# Fitting a minibinder to a VapC toxin

How can a small protein cover a surface where greasy side chains sit among charges of both signs? That is the problem posed by this VapC family toxin, from a type II toxin-antitoxin system in Pseudomonadota. All structures and binding effects here are computed, not measured.

Target: MRCLLDTHLLLRLLAAPERVPGSERERLQRGSVVFYSVASLREIALERSLGRLAFDPETVAGHAERGGFLRVGIEPRHVDQVARLPWQHRDPFDRLLVAQSIAEPLTLLTVDRQLGAYGSTVRVLAT

Starting binder: MTEKEFEDAVRARLAQQPFNGFQTKVWFDFILNLWRSLGGDPDPDELVKSALKANEDYLERRR

Predicted complex (target, then binder):
Amino acid sequence: MRCLLDTHLLLRLLAAPERVPGSERERLQRGSVVFYSVASLREIALERSLGRLAFDPETVAGHAERGGFLRVGIEPRHVDQVARLPWQHRDPFDRLLVAQSIAEPLTLLTVDRQLGAYGSTVRVLAT
Amino acid sequence: MTEKEFEDAVRARLAQQPFNGFQTKVWFDFILNLWRSLGGDPDPDELVKSALKANEDYLERRR
Repeated sequence: MRCLLDTHLLLRLLAAPERVPGSERERLQRGSVVFYSVASLREIALERSLGRLAFDPETVAGHAERGGFLRVGIEPRHVDQVARLPWQHRDPFDRLLVAQSIAEPLTLLTVDRQLGAYGSTVRVLAT
Repeated sequence: MTEKEFEDAVRARLAQQPFNGFQTKVWFDFILNLWRSLGGDPDPDELVKSALKANEDYLERRR
């Protein structure tokens, strides 16, 4: 499975893996090509600048790649895809992740049940 | 305090967490980089506590 992590799942896998079910962690280790997006790094940078996270984007990227996760950059095609999404969700970072999942394609893995409304490209994990 | 003294104090605090070796490395790097970005001023006990809390609060806001 080729999958894209949302920002929360990325941070959980790096800093709090006990918050991800063991069966899901094992699936990601054994049969998946796992990606993270520069969009998540931008969200992390924003939250850190507001004092709401201690994580810095460079250190996240470094540990993610040491853990075998691959980086997806933001391309104009991804941004164009955002414009085609219905306004079910207002978080611009999540909308870009959904857009990337459609355009690549990748399966977006998330714990946010609201993102499941975007369709089959999104897989909502049990918490 | 020197950077080495800060590092040693942070390692002692993280050893009290139920973290595996990878988690410990991740958190150590984040806290050290945060301390540097704040001018090397904050107390290690307070910085570790506030960093753990801030990140937990972020994850909870996804509700």

Each mutant is made from the best design so far and compared with it.

## The two contact helices

Would N20H/F22A/N33F/E56T be preferred over the starting design?

Prediction: No, the starting design binds better. Binder Ala22 loses phenylalanine's contact with target Leu14, and binder Thr56 cannot keep the salt bridge to target Arg19. Binder Phe33 trades a hydrogen bond to target Thr59 for packing against target Arg48 and Asp56, while position 20 hardly participates. The losses probably outweigh the new packing.

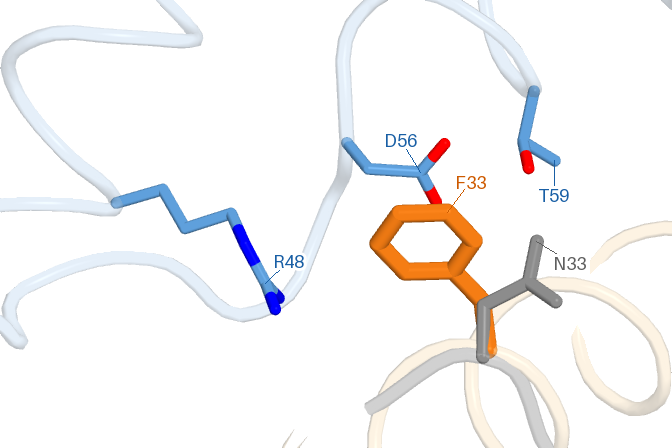
N33F near target Arg48, Asp56 and Thr59, with the old side chain gray, the new one orange and target residues blue. The close-ups each come from a single predicted structure, whose polar contacts are dashed; only those that persist from model to model count as bonds in the text.

Does F22H/Y58Q/R61Y/R62S gain or lose affinity?

Prediction: It loses a great deal, and no reliable complex emerges. Besides Phe22, the binder gives up Tyr58, nestled among target His8, Leu11, Glu47 and Leu53. It also loses Arg61, paired with target Glu47, and Arg62, paired with target Asp94 and Asp112. Stripping both ring and charges from this end plausibly unmoors it.

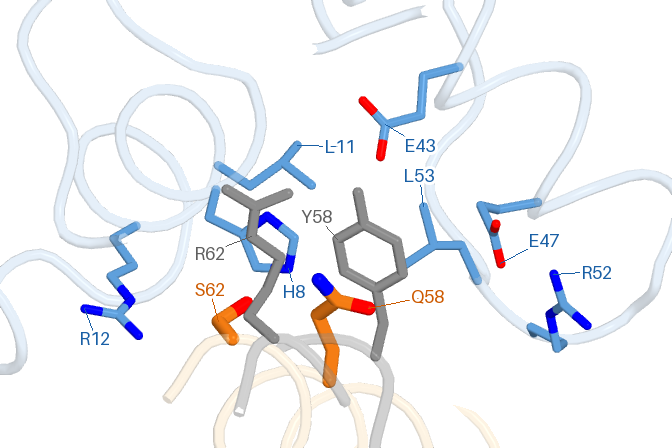
Y58Q and R62S, overlaid on the earlier pose, with target His8, Leu11, Glu43 and Glu47.

## Polar contacts around the site

Is A54Q a stronger binder?

Prediction: Yes, stronger. In binder helix 3, alanine only grazes a target loop. Glutamine reaches it, hydrogen bonding to the backbone of target Gly51 and Ala54 and resting against Arg52 and Leu53. An amide suits exposed backbone, which likely explains the gain. Binder Asn33 also shifts its hydrogen bond from target Thr59 to Arg48. A54Q is carried forward.

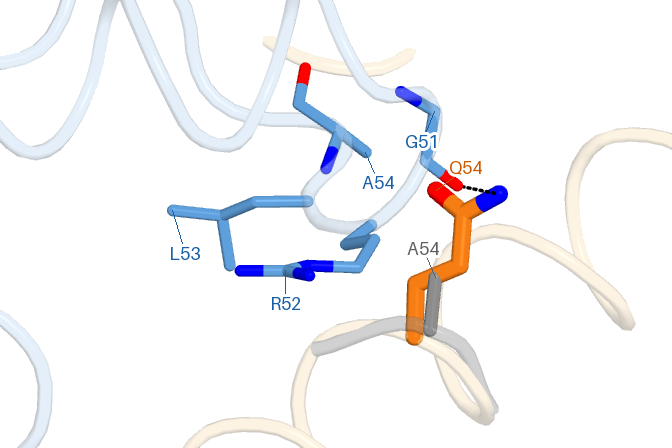
A54Q beside target Gly51, Arg52, Leu53 and Ala54.

Does Q23G/D29E/L59Y/E60A strengthen or weaken the complex?

Prediction: It weakens it greatly. Binder Gly23 forfeits glutamine's hydrogen bonds to target Glu18 and the Ala15 backbone. Binder Tyr59 and Ala60 both lose touch with target Arg19, the latter giving up a salt bridge. Binder Glu29 gains one with target Arg66, apparently too little to compensate.

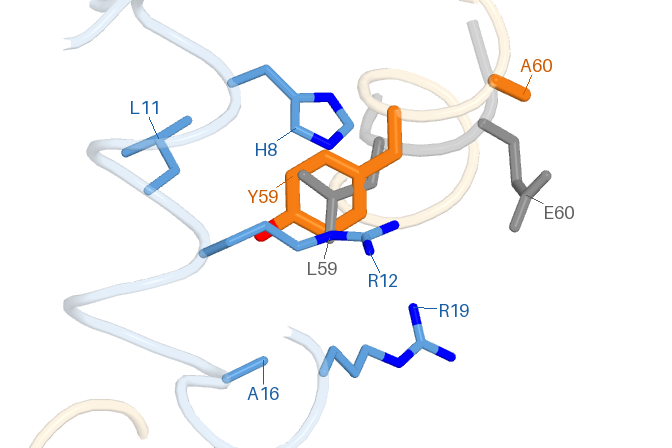
L59Y and E60A near target His8, Arg12 and Arg19.

Briefly, what does K25T do to binding?

Prediction: It has essentially no effect. Either side chain at this helix 2 position only brushes target His63, so there seems little to gain or lose. The binder keeps Lys25.

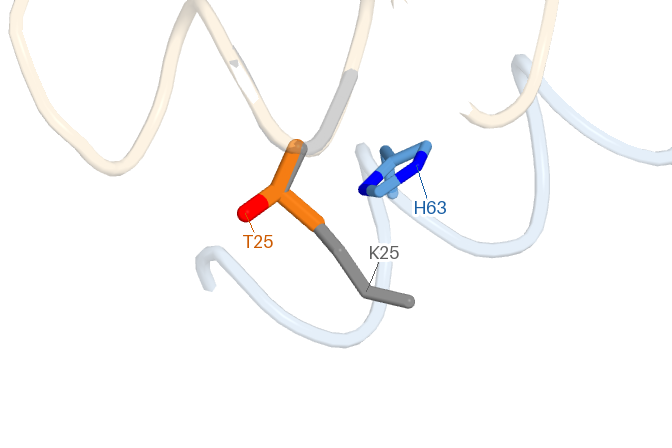
K25T beside target His63.

Would Q23I/L34Y/Y58K be preferred over the best design so far?

Prediction: No, it binds far worse, without a dependable docking arrangement. Binder Ile23 cannot make glutamine's side-chain hydrogen bonds, Tyr34 adds bulk by target Ala54, and binder Lys58 puts a charge where a ring met target Leu11 and Leu53. This mutant cannot separate their effects.

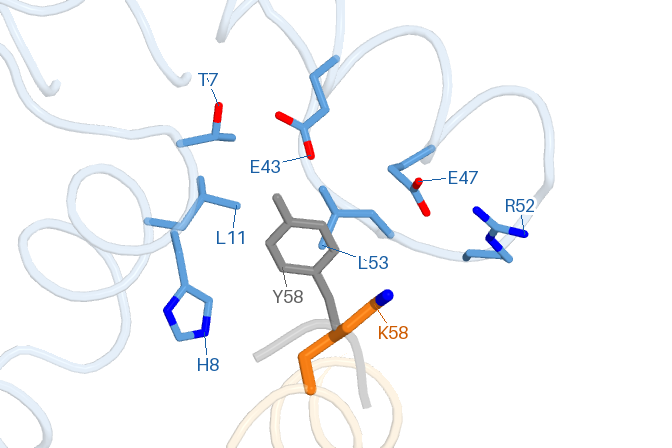
Y58K, overlaid on the earlier pose, among target His8, Leu11, Glu47 and Leu53.

## Along helix 2 and the end of helix 3

Does F22Q/F30I/R63N gain or lose affinity?

Prediction: It gains a great deal. Binder Ile30 keeps phenylalanine's contacts with target Phe55 and Thr59, exchanging Val60 for Ala54. Binder Gln22 leaves target Leu14, and the terminal Asn63 makes only glancing contact, as arginine did. A smaller residue 30 may seat the helix better, but the contacts do not explain so large a gain. All three replacements stay.

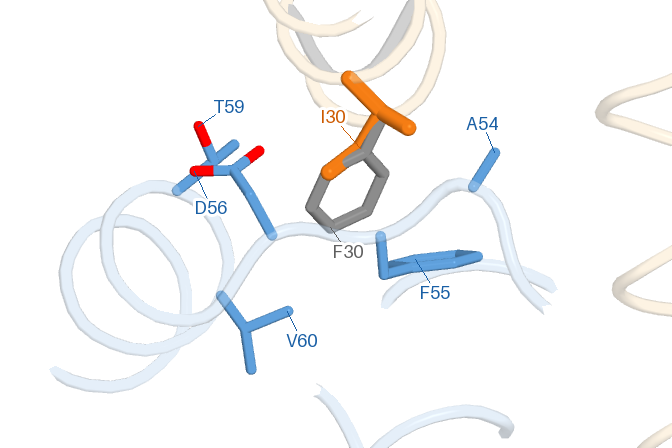
F30I against target Ala54, Phe55, Thr59 and Val60.

Is Q23N/L34P/R61K a stronger binder?

Prediction: No, it is far weaker, with no convincing placement. Binder Pro34 probably disrupts helix 2. The shorter Asn23 may fall short of target Ala15 and Glu18, although binder Lys61 retains the charge that paired with target Glu47.

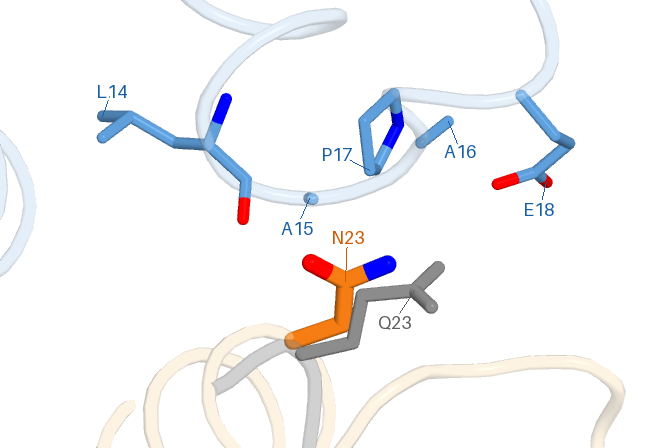
Q23N near target Ala15, Pro17 and Glu18.

Does L34Y/N55K/E56D/Y58F strengthen or weaken the complex?

Prediction: It strengthens it. Binder Tyr34 extends leucine's contact with target Ala54 to Arg48. Binder Asp56 forms a salt bridge with target Arg19, which glutamate was only skimming. Binder Lys55 preserves contact with target Phe55 but brings positive charge near Arg19. Binder Phe58 loses the hydrogen bond to target Glu43 and adds contact with Thr7. The credit cannot be divided, and all four are kept.

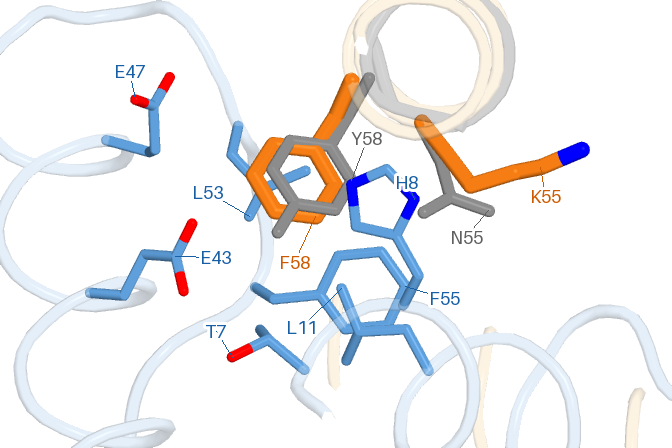
Y58F and N55K with target Thr7, Leu11, Glu43 and Phe55.

Briefly, what does S37E/E60I/R62E do to binding?

Prediction: It impairs it severely. Binder Arg62 had bridged to target Glu43, Asp91 and Asp94, whereas Glu62 abandons that acidic cluster, probably repelled. Binder Glu37 turns a hydrogen bond with target Arg48 into a salt bridge, and binder Ile60 leans on target Arg19. The charge reversal at 62 is the likeliest cause, though it is not isolated.

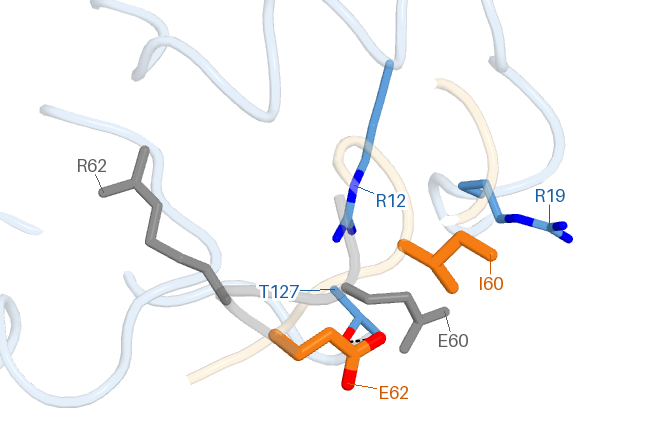
R62E and E60I, with the old binder overlaid on the new pose, near target Arg12, Arg19 and Thr127.

Would Q23R/W27F/Y34F/F58P be preferred over the best design so far?

Prediction: No, it binds far worse and cannot be placed with confidence. Binder Phe27 lacks the ring NH that tryptophan offered the target's Ala15 backbone. Binder Arg23 replaces another partner of that backbone, and Phe34 drops a hydroxyl. Pro58 removes a well-packed ring and may distort helix 3.

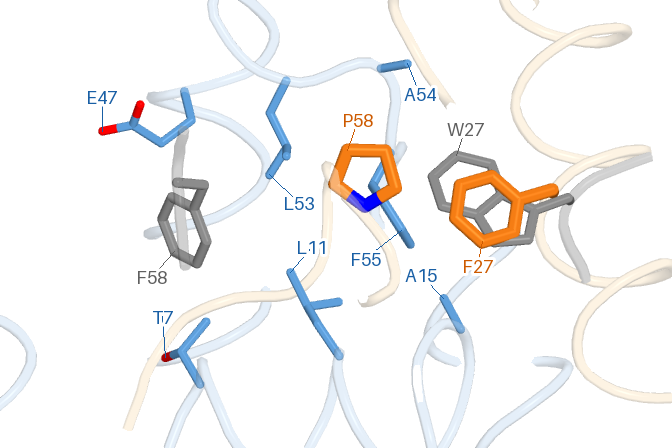
F58P and W27F, overlaid on the earlier pose, with target Leu11, Ala15, Leu53 and Phe55.

## Around binder positions 30 and 58

Does I30L gain or lose affinity?

Prediction: Neither; affinity is about the same. Leucine loses contact with target Ala54 but still covers Phe55 and Thr59, suggesting that either branched hydrophobe fits. The binder retains Ile30.

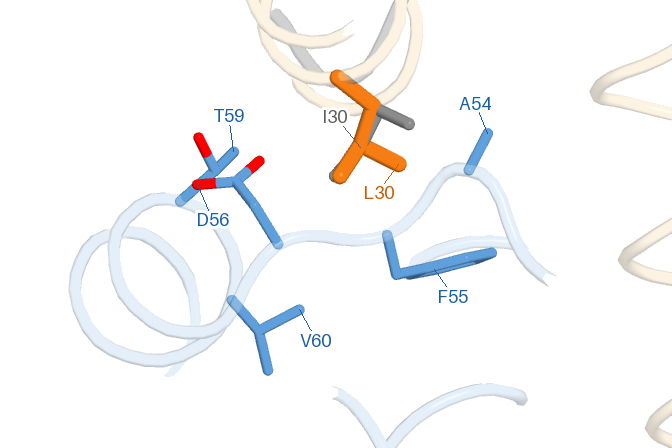
I30L beside target Ala54, Phe55 and Thr59.

Is I30M/S50T/D56R a stronger binder?

Prediction: No, it is much weaker. Binder Met30 still meets target Phe55 and Thr59, swapping Ala54 for Val60, and position 50 remains outside the interface. Binder Arg56 loses the salt bridge to target Arg19, and binder Asn33 lets go of target Arg48 and Asp56. Reversing the charge is a plausible cause, but methionine may contribute.

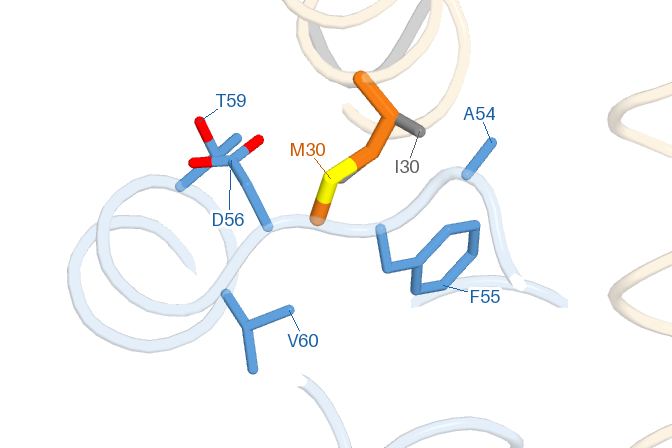
I30M beside target Phe55, Thr59 and Val60.

Does F58Y strengthen or weaken the complex?

Prediction: It does neither. Tyrosine regains hydrogen bonds to target Glu43 and, through the backbone, His8, while losing Thr7. The hydroxyl may merely repay the cost of shedding water. This suggests that the gain from L34Y/N55K/E56D/Y58F came from its other replacements. The binder keeps Phe58.

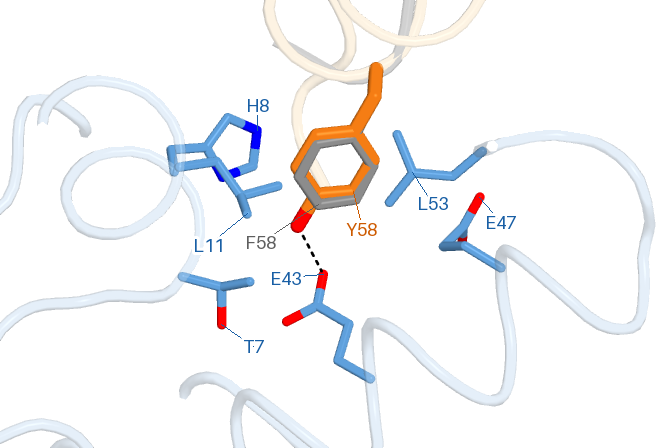
F58Y among target Thr7, His8, Leu11 and Glu43.

Briefly, what does S37P/F58Y/L59Q/R61F do to binding?

Prediction: It impairs it drastically, leaving no trustworthy bound model. Since F58Y alone is tolerated, suspicion falls on the rest. Binder Pro37 removes the hydroxyl that bonded to target Arg48 and may bend helix 2. Binder Gln59 replaces a hydrophobe lying against target His8, Arg12 and Arg19, and binder Phe61 cannot form the salt bridge with target Glu47.

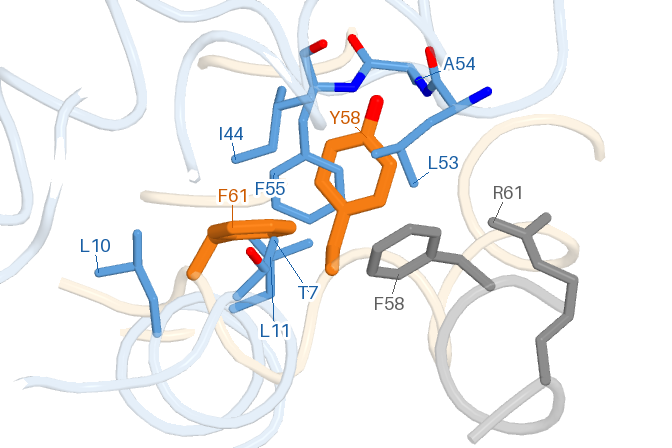
F58Y and R61F, overlaid on the earlier pose, with target Leu11, Ile44, Leu53 and Phe55.

Would F58K be preferred over the best design so far?

Prediction: No, it binds far worse, and this replacement alone leaves the docking uncertain. Binder Phe58 fills a pocket lined by target Thr7, His8, Leu11, Glu47 and Leu53. Despite the nearby acids, a flexible, charged lysine apparently cannot substitute for a broad ring.

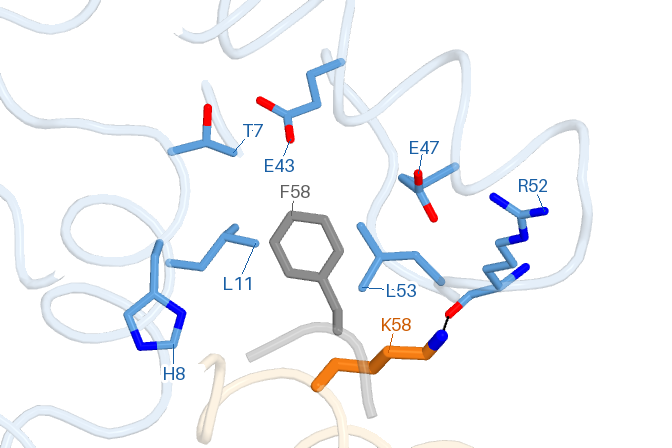
F58K, overlaid on the earlier pose, among target Leu11, Glu43, Glu47 and Leu53.

## What this target wants

The best design overall carries F22Q/F30I/L34Y/A54Q/N55K/E56D/Y58F/R63N. It is confidently modelled and predicted to bind far better than the start.

Final binder: MTEKEFEDAVRARLAQQPFNGQQTKVWFDIILNYWRSLGGDPDPDELVKSALKQKDDFLERRN

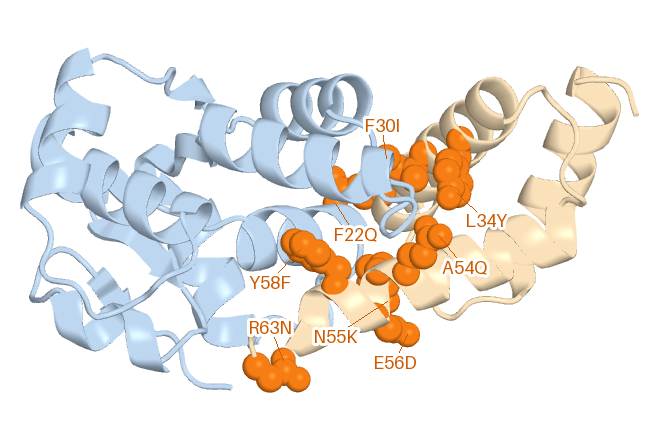
The final complex, with the target pale blue, the binder pale orange and side chains that differ from the start as orange spheres.

Single replacements give the clearest guidance. The predictions favor phenylalanine or tyrosine at binder position 58, glutamine at 54 to reach the target's loop backbone, and isoleucine or leucine at 30 against target Phe55.

Combined replacements suggest the rest less firmly. They favor keeping binder Gln23 and Trp27 at the target's Ala15 backbone, with Tyr34 and Ser37 by target Arg48 and binder Leu59 by target Arg12. They also favor complementary charges: binder Asp56 facing target Arg19, and binder Arg61 and Arg62 facing target Glu43, Glu47, Asp91 and Asp94.

The predictions argue against lysine at binder position 58 and, more tentatively, against reversed charges at 56 or 62 and proline in the contact helices.